# Fitting a helical minibinder to the strands of ATG10

The site on Kluyveromyces ATG10, a ubiquitin-like conjugating enzyme, posed a problem of mixed chemistry. Its strands present leucines and a tryptophan beside acids, arginines and glutamines, so a binder must cover greasy patches without stranding polar groups. All structures and outcomes here were computed, and no binding was measured.

Target sequence: MLTLPEYNEQIPNVRSLLTKWAKVERIQDVQDGLQLDVRLKTDTLLELHIYYDHVYHVPSIKFRLWSLDTEEDISSLRLLTLSDSELRSILNLGTFSVTLSTDMEMKSVYYYINNCDTDANVGSDVEHYLTRWISLYIRIFDLNFVP

Starting binder: MSENLSDEEYKKEAEELLKILDKMLEELEKDGKNDEEFMLLLLLVMNIEEMLEKGQNKKAYKMATKVVKRQLKKAQ

Predicted starting complex, target first:
């Protein structure tokens, strides 16, 4: 677990690592962490958000998937709402569970990666916590990510 | 009046248009306030690149031309 100040202190290190991720097209600093645009597939863009969970006191991921609305319409995006089995066919979720839920601040639907096992997965030591966390969790989206 | 390019000419022209689109992506990224437009343009570029990888060079050229025209129109 981390406090919010400990999380905020370590976010720049995560940002630095993510610049080395070949699939990332853009990294934006936002109020509560980072927002990424990632090439997931040739036809699918991943909008990935890193944020601090105030209930579990851990870093967390929510995301959306985008595609073109149709091949011929170059003016609009389509938000993908995939079933669990469809999502597992394009992501390396393994034993991670994902919940589709409404984000009231963003006024949209996001996938939330369950974060209650975070300390067990990355170790509870605060030092370099976010580096260990991102090195493990980004593999959900890209098995070839090597920090 | 060249209505039909060779397959290799279509590929070369599509690749040049992609260079223009890449520059437009860089400008949108610098602006930082056009998230939907950046994502749309990025997906269009990804789609054009896939067409070129599959050897669909005429299709890639037509899509790239359409996208460049749209972007120039929006700059008005």

The 76-residue binder lay against the site mainly through helix 2. Each design was compared with its parent, the best design up to that point. Below, target residues are identified as such, and all others belong to the binder.

## Design 1

Carrying L to M at position 40, L to F at 42 and M to L at 51, the binder was predicted to be greatly impaired. No reliable pose emerged. L40 had rested on target residues I74 to L77, and L42 on target E25 and L45, while M51 was peripheral. Staying hydrophobic was not enough, suggesting that shape mattered.

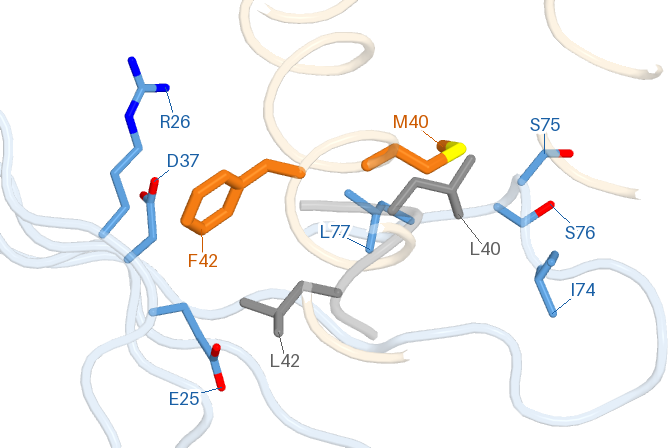
Mutations at 40 (L to M) and 42 (L to F) near target E25 and I74 to L77, with old side chains gray, new ones orange and target residues blue. Only one of the repeated predictions is pictured each time, with dashes for its possible hydrogen bonds; the discussion ignores those that don't recur across predictions.

## Design 2

The likely effect of E to A at position 29, M to Y at 39 and L to K at 40 was much weaker predicted binding. The model could not place the binder confidently. E29 had touched target R26, and M39 target L45, W66 and L77. A lysine beside target L77 may have been costly, but it was not tested alone.

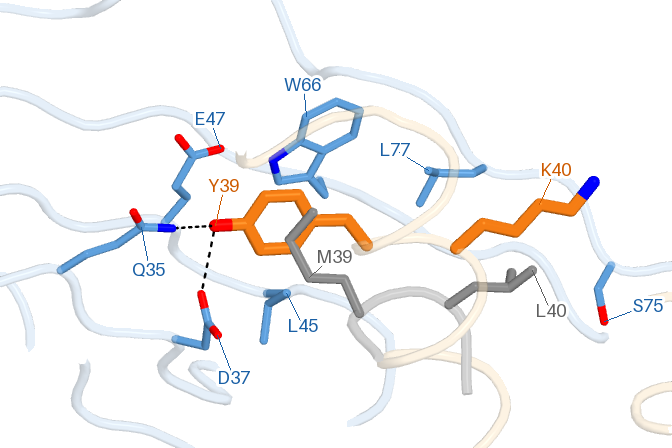
M to Y at 39 and L to K at 40, with target L45, W66 and L77.

## Design 3

With F to I at position 38 and L to A at 42, predicted affinity fell far below the parent's. Docking became uncertain. F38 had covered target R26 and D37, and shrinking both it and L42 probably left that end of the site underfilled.

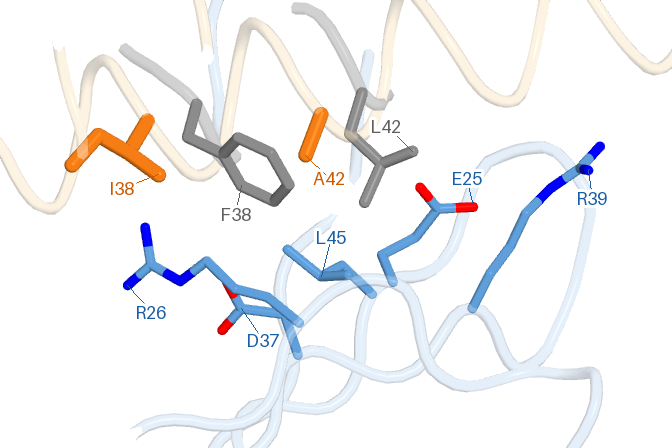
F to I at 38 and L to A at 42, with target E25, R26, D37 and L45.

## Design 4

Changing L to E at positions 42 and 43, and E to R at 50, seemed in the model to diminish affinity sharply. No convincing complex formed. L43 had nestled against target L45, W66 and L68, an unpromising place to bury a carboxylate, and E50 had hydrogen-bonded to target T42.

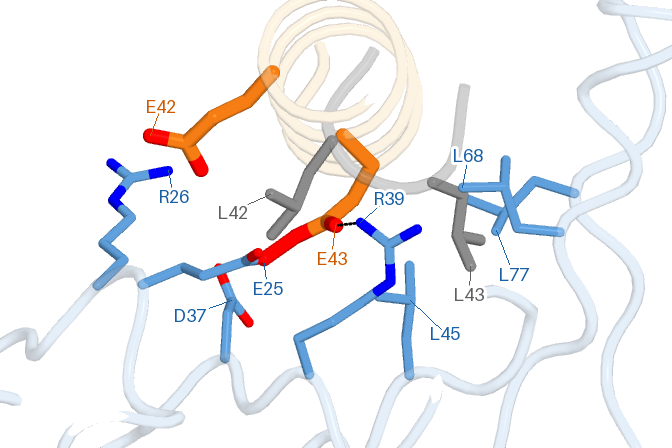
L to E at 42 and 43, with target E25, L45 and L68.

## Design 5

Here F to Y at position 38 and M to Y at 39 greatly raised predicted binding. Where F38 had only packed, Y38 hydrogen-bonded to target R26, Q28 and D37. Y39 kept methionine's contacts with target L45, W66 and L77 and added hydrogen bonds to target Q35 and E47. Tyrosine plausibly suited this boundary because its ring covers nonpolar surface while its hydroxyl reaches polar neighbours.

The pose shifted, with E29 forming a salt bridge to target R26 and L40 leaving target I74 and S75. Both mutations were carried forward in the new parent.

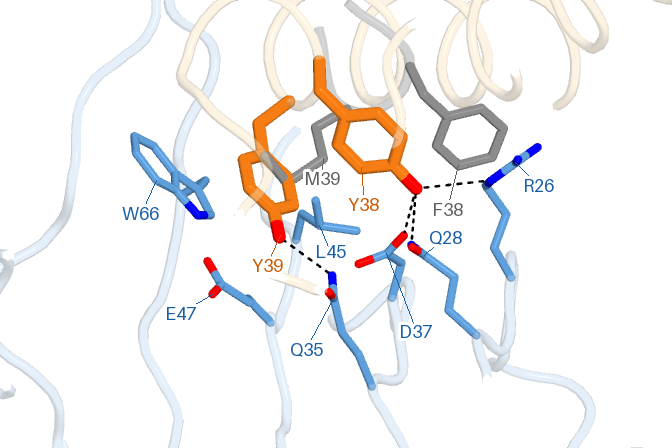
F to Y at 38 and M to Y at 39, with target R26, Q28, Q35, D37, E47 and W66.

## Design 6

Carrying N to I at position 34, K to R at 62 and K to H at 66, the binder had far poorer predicted binding and no dependable pose. Loop residue N34 had only grazed the target, and K62 had no stable contact. K66 had hydrogen-bonded to the backbone of target D73, which a shorter histidine might not reach.

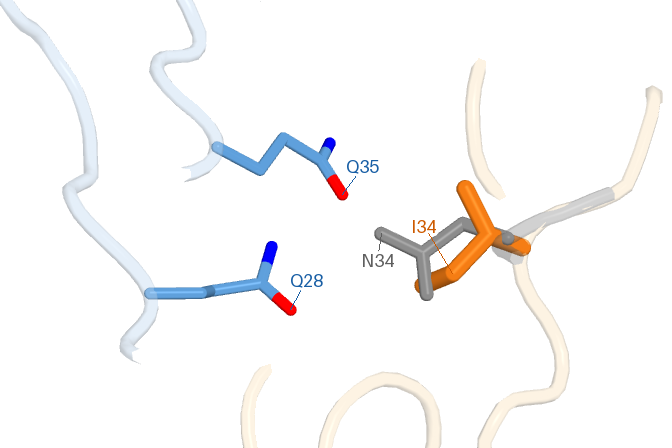
N to I at 34, overlaid on the parent's pose, with target Q28 and Q35.

## Design 7

The likely effect of E to D at position 26 and K to R at 33 was a large loss of modelled affinity. D26 gained a salt bridge to target R26, but R33 lost lysine's salt bridge to target E105 and its packing on target E105 and M106. Y38 also lost its hydrogen bond to target Q28. Conserving charge did not conserve contacts.

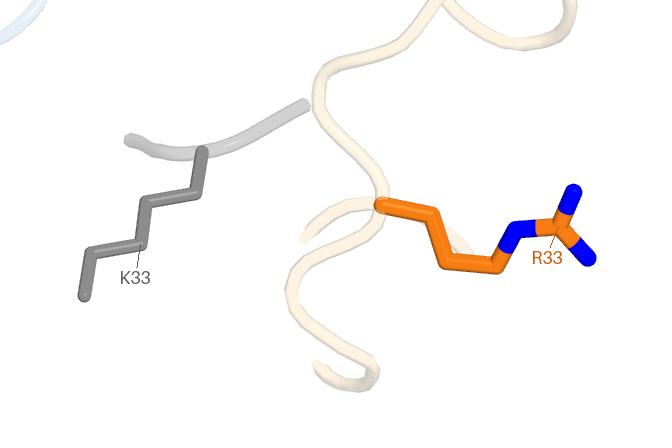
K to R at 33, with the parent overlaid on the new pose and no target residue near enough to draw.

## Design 8

With E to A at position 36 and V to L at 45, computed affinity dropped steeply. E36 had lain against target W66 and L77, whereas alanine reached only W66, so the glutamate's length may have been useful. Leucine at 45 found no steady partner, and the hydrogen bond from E50 to target T42 disappeared.

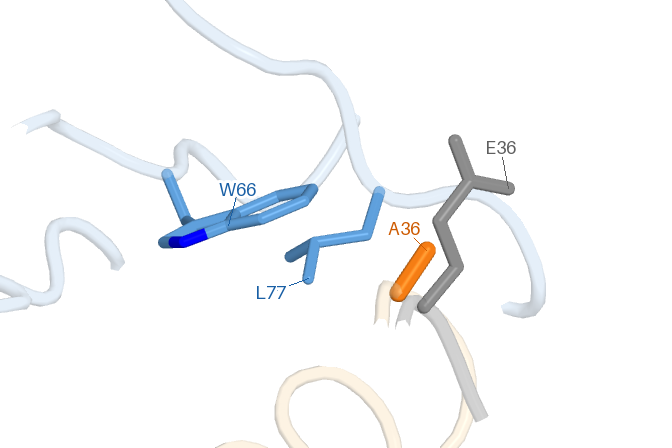
E to A at 36, with target W66 and L77.

## Design 9

Mutating N to H at position 34, L to G at 40 and E to F at 49 seemed to cut modelled affinity severely. The binder's placement was unresolved. Glycine removed the side chain touching target L77 and may have loosened helix 2, while phenylalanine could not replace the salt bridge from E49 to target R39.

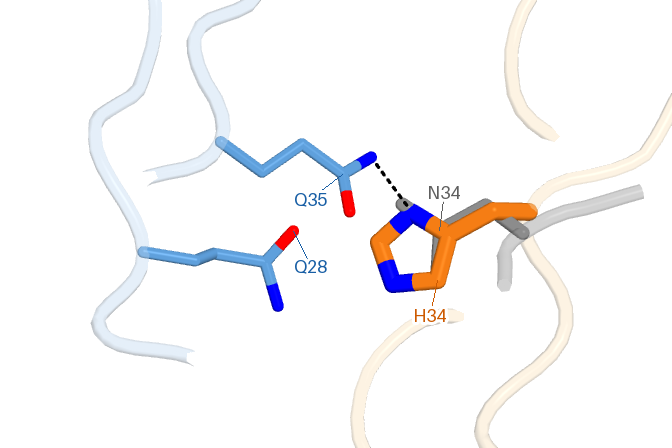
N to H at 34, with target Q28 and Q35.

## Design 10

Here Y to M at position 39, M to Y at 46 and E to K at 49 lowered predicted binding greatly. No pose could be trusted. Methionine at 39 removed the hydroxyl that had engaged target Q35 and E47. Tyrosine may have been too bulky where M46 had fitted against target E25, R39 and L45, and lysine put a positive charge near target R39.

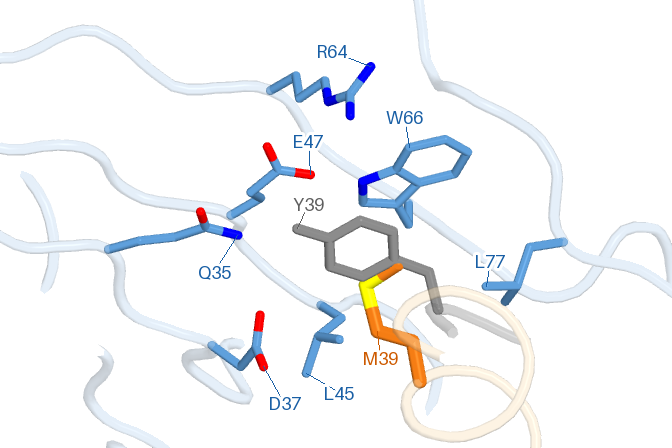
Y to M at 39, with target Q35, L45, E47 and W66.

## Design 11

Carrying E to L at positions 26 and 50, the binder was expected to bind far more weakly. L26 made no lasting contact, and L50 still touched target T42 but could not hydrogen-bond to it. The pose moved, and K33 stopped packing on target E105. These edges may prefer polar side chains.

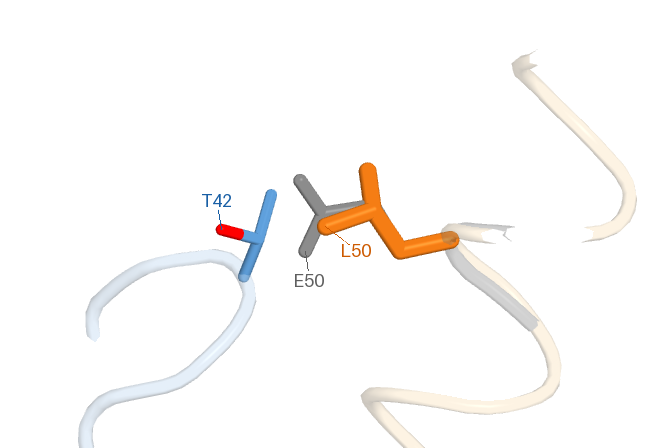
E to L at 50 beside target T42, with the parent overlaid on the new pose.

## Design 12

The likely effect of E to R at position 16, L to Y at 40 and M to V at 63 was stronger predicted binding. Whereas L40 had reached only target L77, Y40 spanned target L68, S75 and L77. L43 gained target S67, although M46 and N47 each lost a hydrogen bond. Positions 16 and 63 had no steady contacts before or after, so the broader ring is a plausible but unproven explanation. All three mutations passed into the new parent.

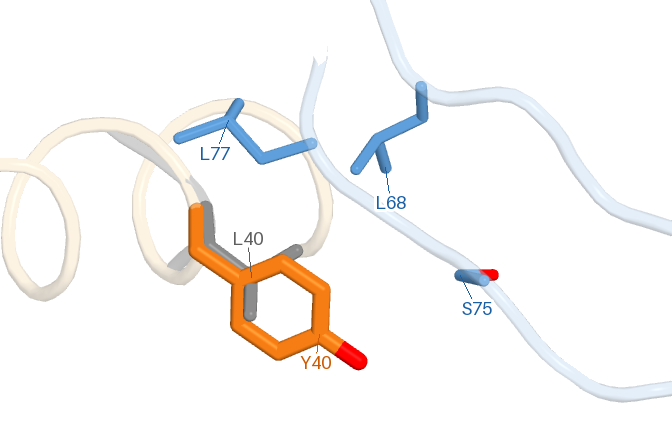
L to Y at 40, with target L68, S75 and L77.

## Design 13

With N to I at position 34 and N to K at 47, predicted affinity was much diminished. Both asparagines had been marginal contacts. I34 now packed on target R26 and K47 hydrogen-bonded to target T70, but the salt bridges from D22 and E29 to target R26 were lost, perhaps outweighing those gains.

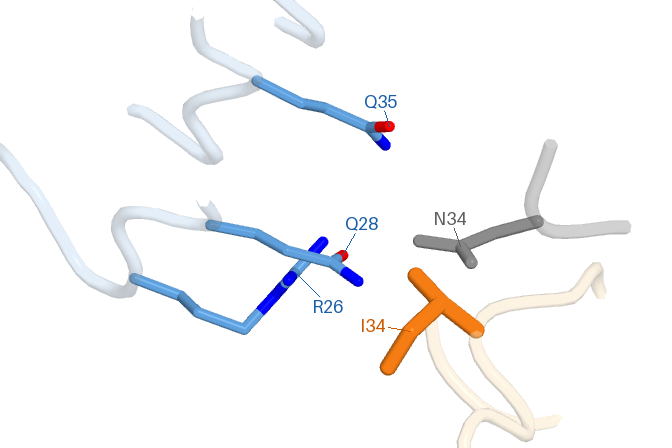
N to I at 34, with target R26, Q28 and Q35.

## Design 14

Pairing N to I at position 34 with K to R at 62 seemed to weaken computed binding drastically, leaving no credible pose. The parent's sparse contacts there did not explain this. Every design that replaced N34 had fared badly, hinting at a role in loop shape, though it was never mutated alone.

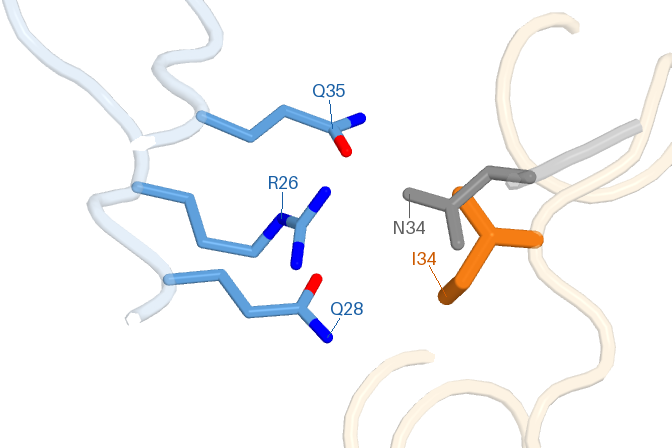
N to I at 34 near target R26, Q28 and Q35.

## Design 15

Here M to S at position 1, M to T at 46 and K to R at 62 sharply lowered expected binding. The docking was again indeterminate. Of the three, only M46 had steadily touched the target, and a short, branched threonine would probably struggle to span target E25, R39 and L45.

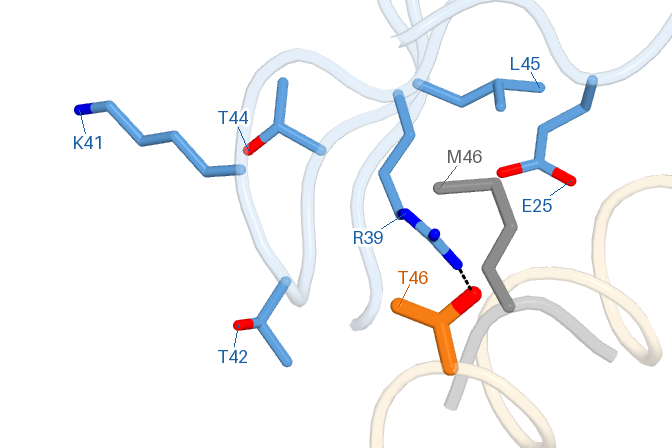
M to T at 46, with target E25, R39 and L45.

## Design 16

Carrying L to V at position 44 and K to H at 66, the binder was predicted to be heavily impaired. V44 kept leucine's contact with target L68, and H66 brushed target D73, where this parent's lysine had no stable contact. The losses lay elsewhere, in L25 and E29 at target R26 and K33 at target E105, and the local changes did not readily explain them.

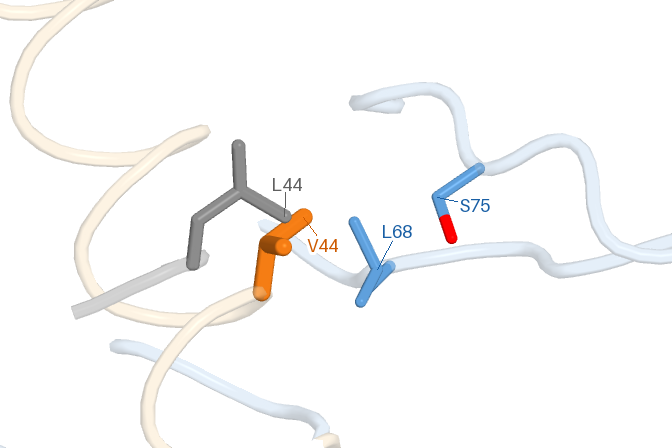
L to V at 44, with target L68 and S75.

## What the target wants

Design 12 was the best overall, with a confidently modelled interface and far better predicted binding than the start. It carried R16, Y38, Y39, Y40 and V63.

Final binder: MSENLSDEEYKKEAERLLKILDKMLEELEKDGKNDEEYYYLLLLVMNIEEMLEKGQNKKAYKVATKVVKRQLKKAQ

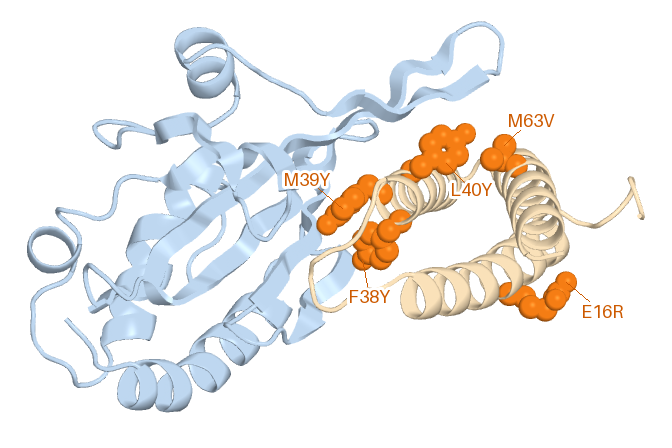
The final complex, with the target pale blue, the binder pale orange and the mutated side chains as orange spheres.

The predictions favored three tyrosines on helix 2: Y38 hydrogen-bonding to target R26, Q28 and D37, Y39 linking target W66 and L45 to Q35 and E47, and Y40 covering target L68 and L77. They also favored keeping leucines at 42 to 44 and methionine at 46 as a nonpolar core, with a long side chain at 36. Around the rim, D22 and E29 paired with target R26, K33 with target E105, E50 with target T42, and E53 with target R39.

Designs that shrank or charged the core, stripped polar groups from the rim, or replaced N34 were disfavored. Because mutations always came in groups, these are predicted preferences for combinations, and each residue's share remains an inference.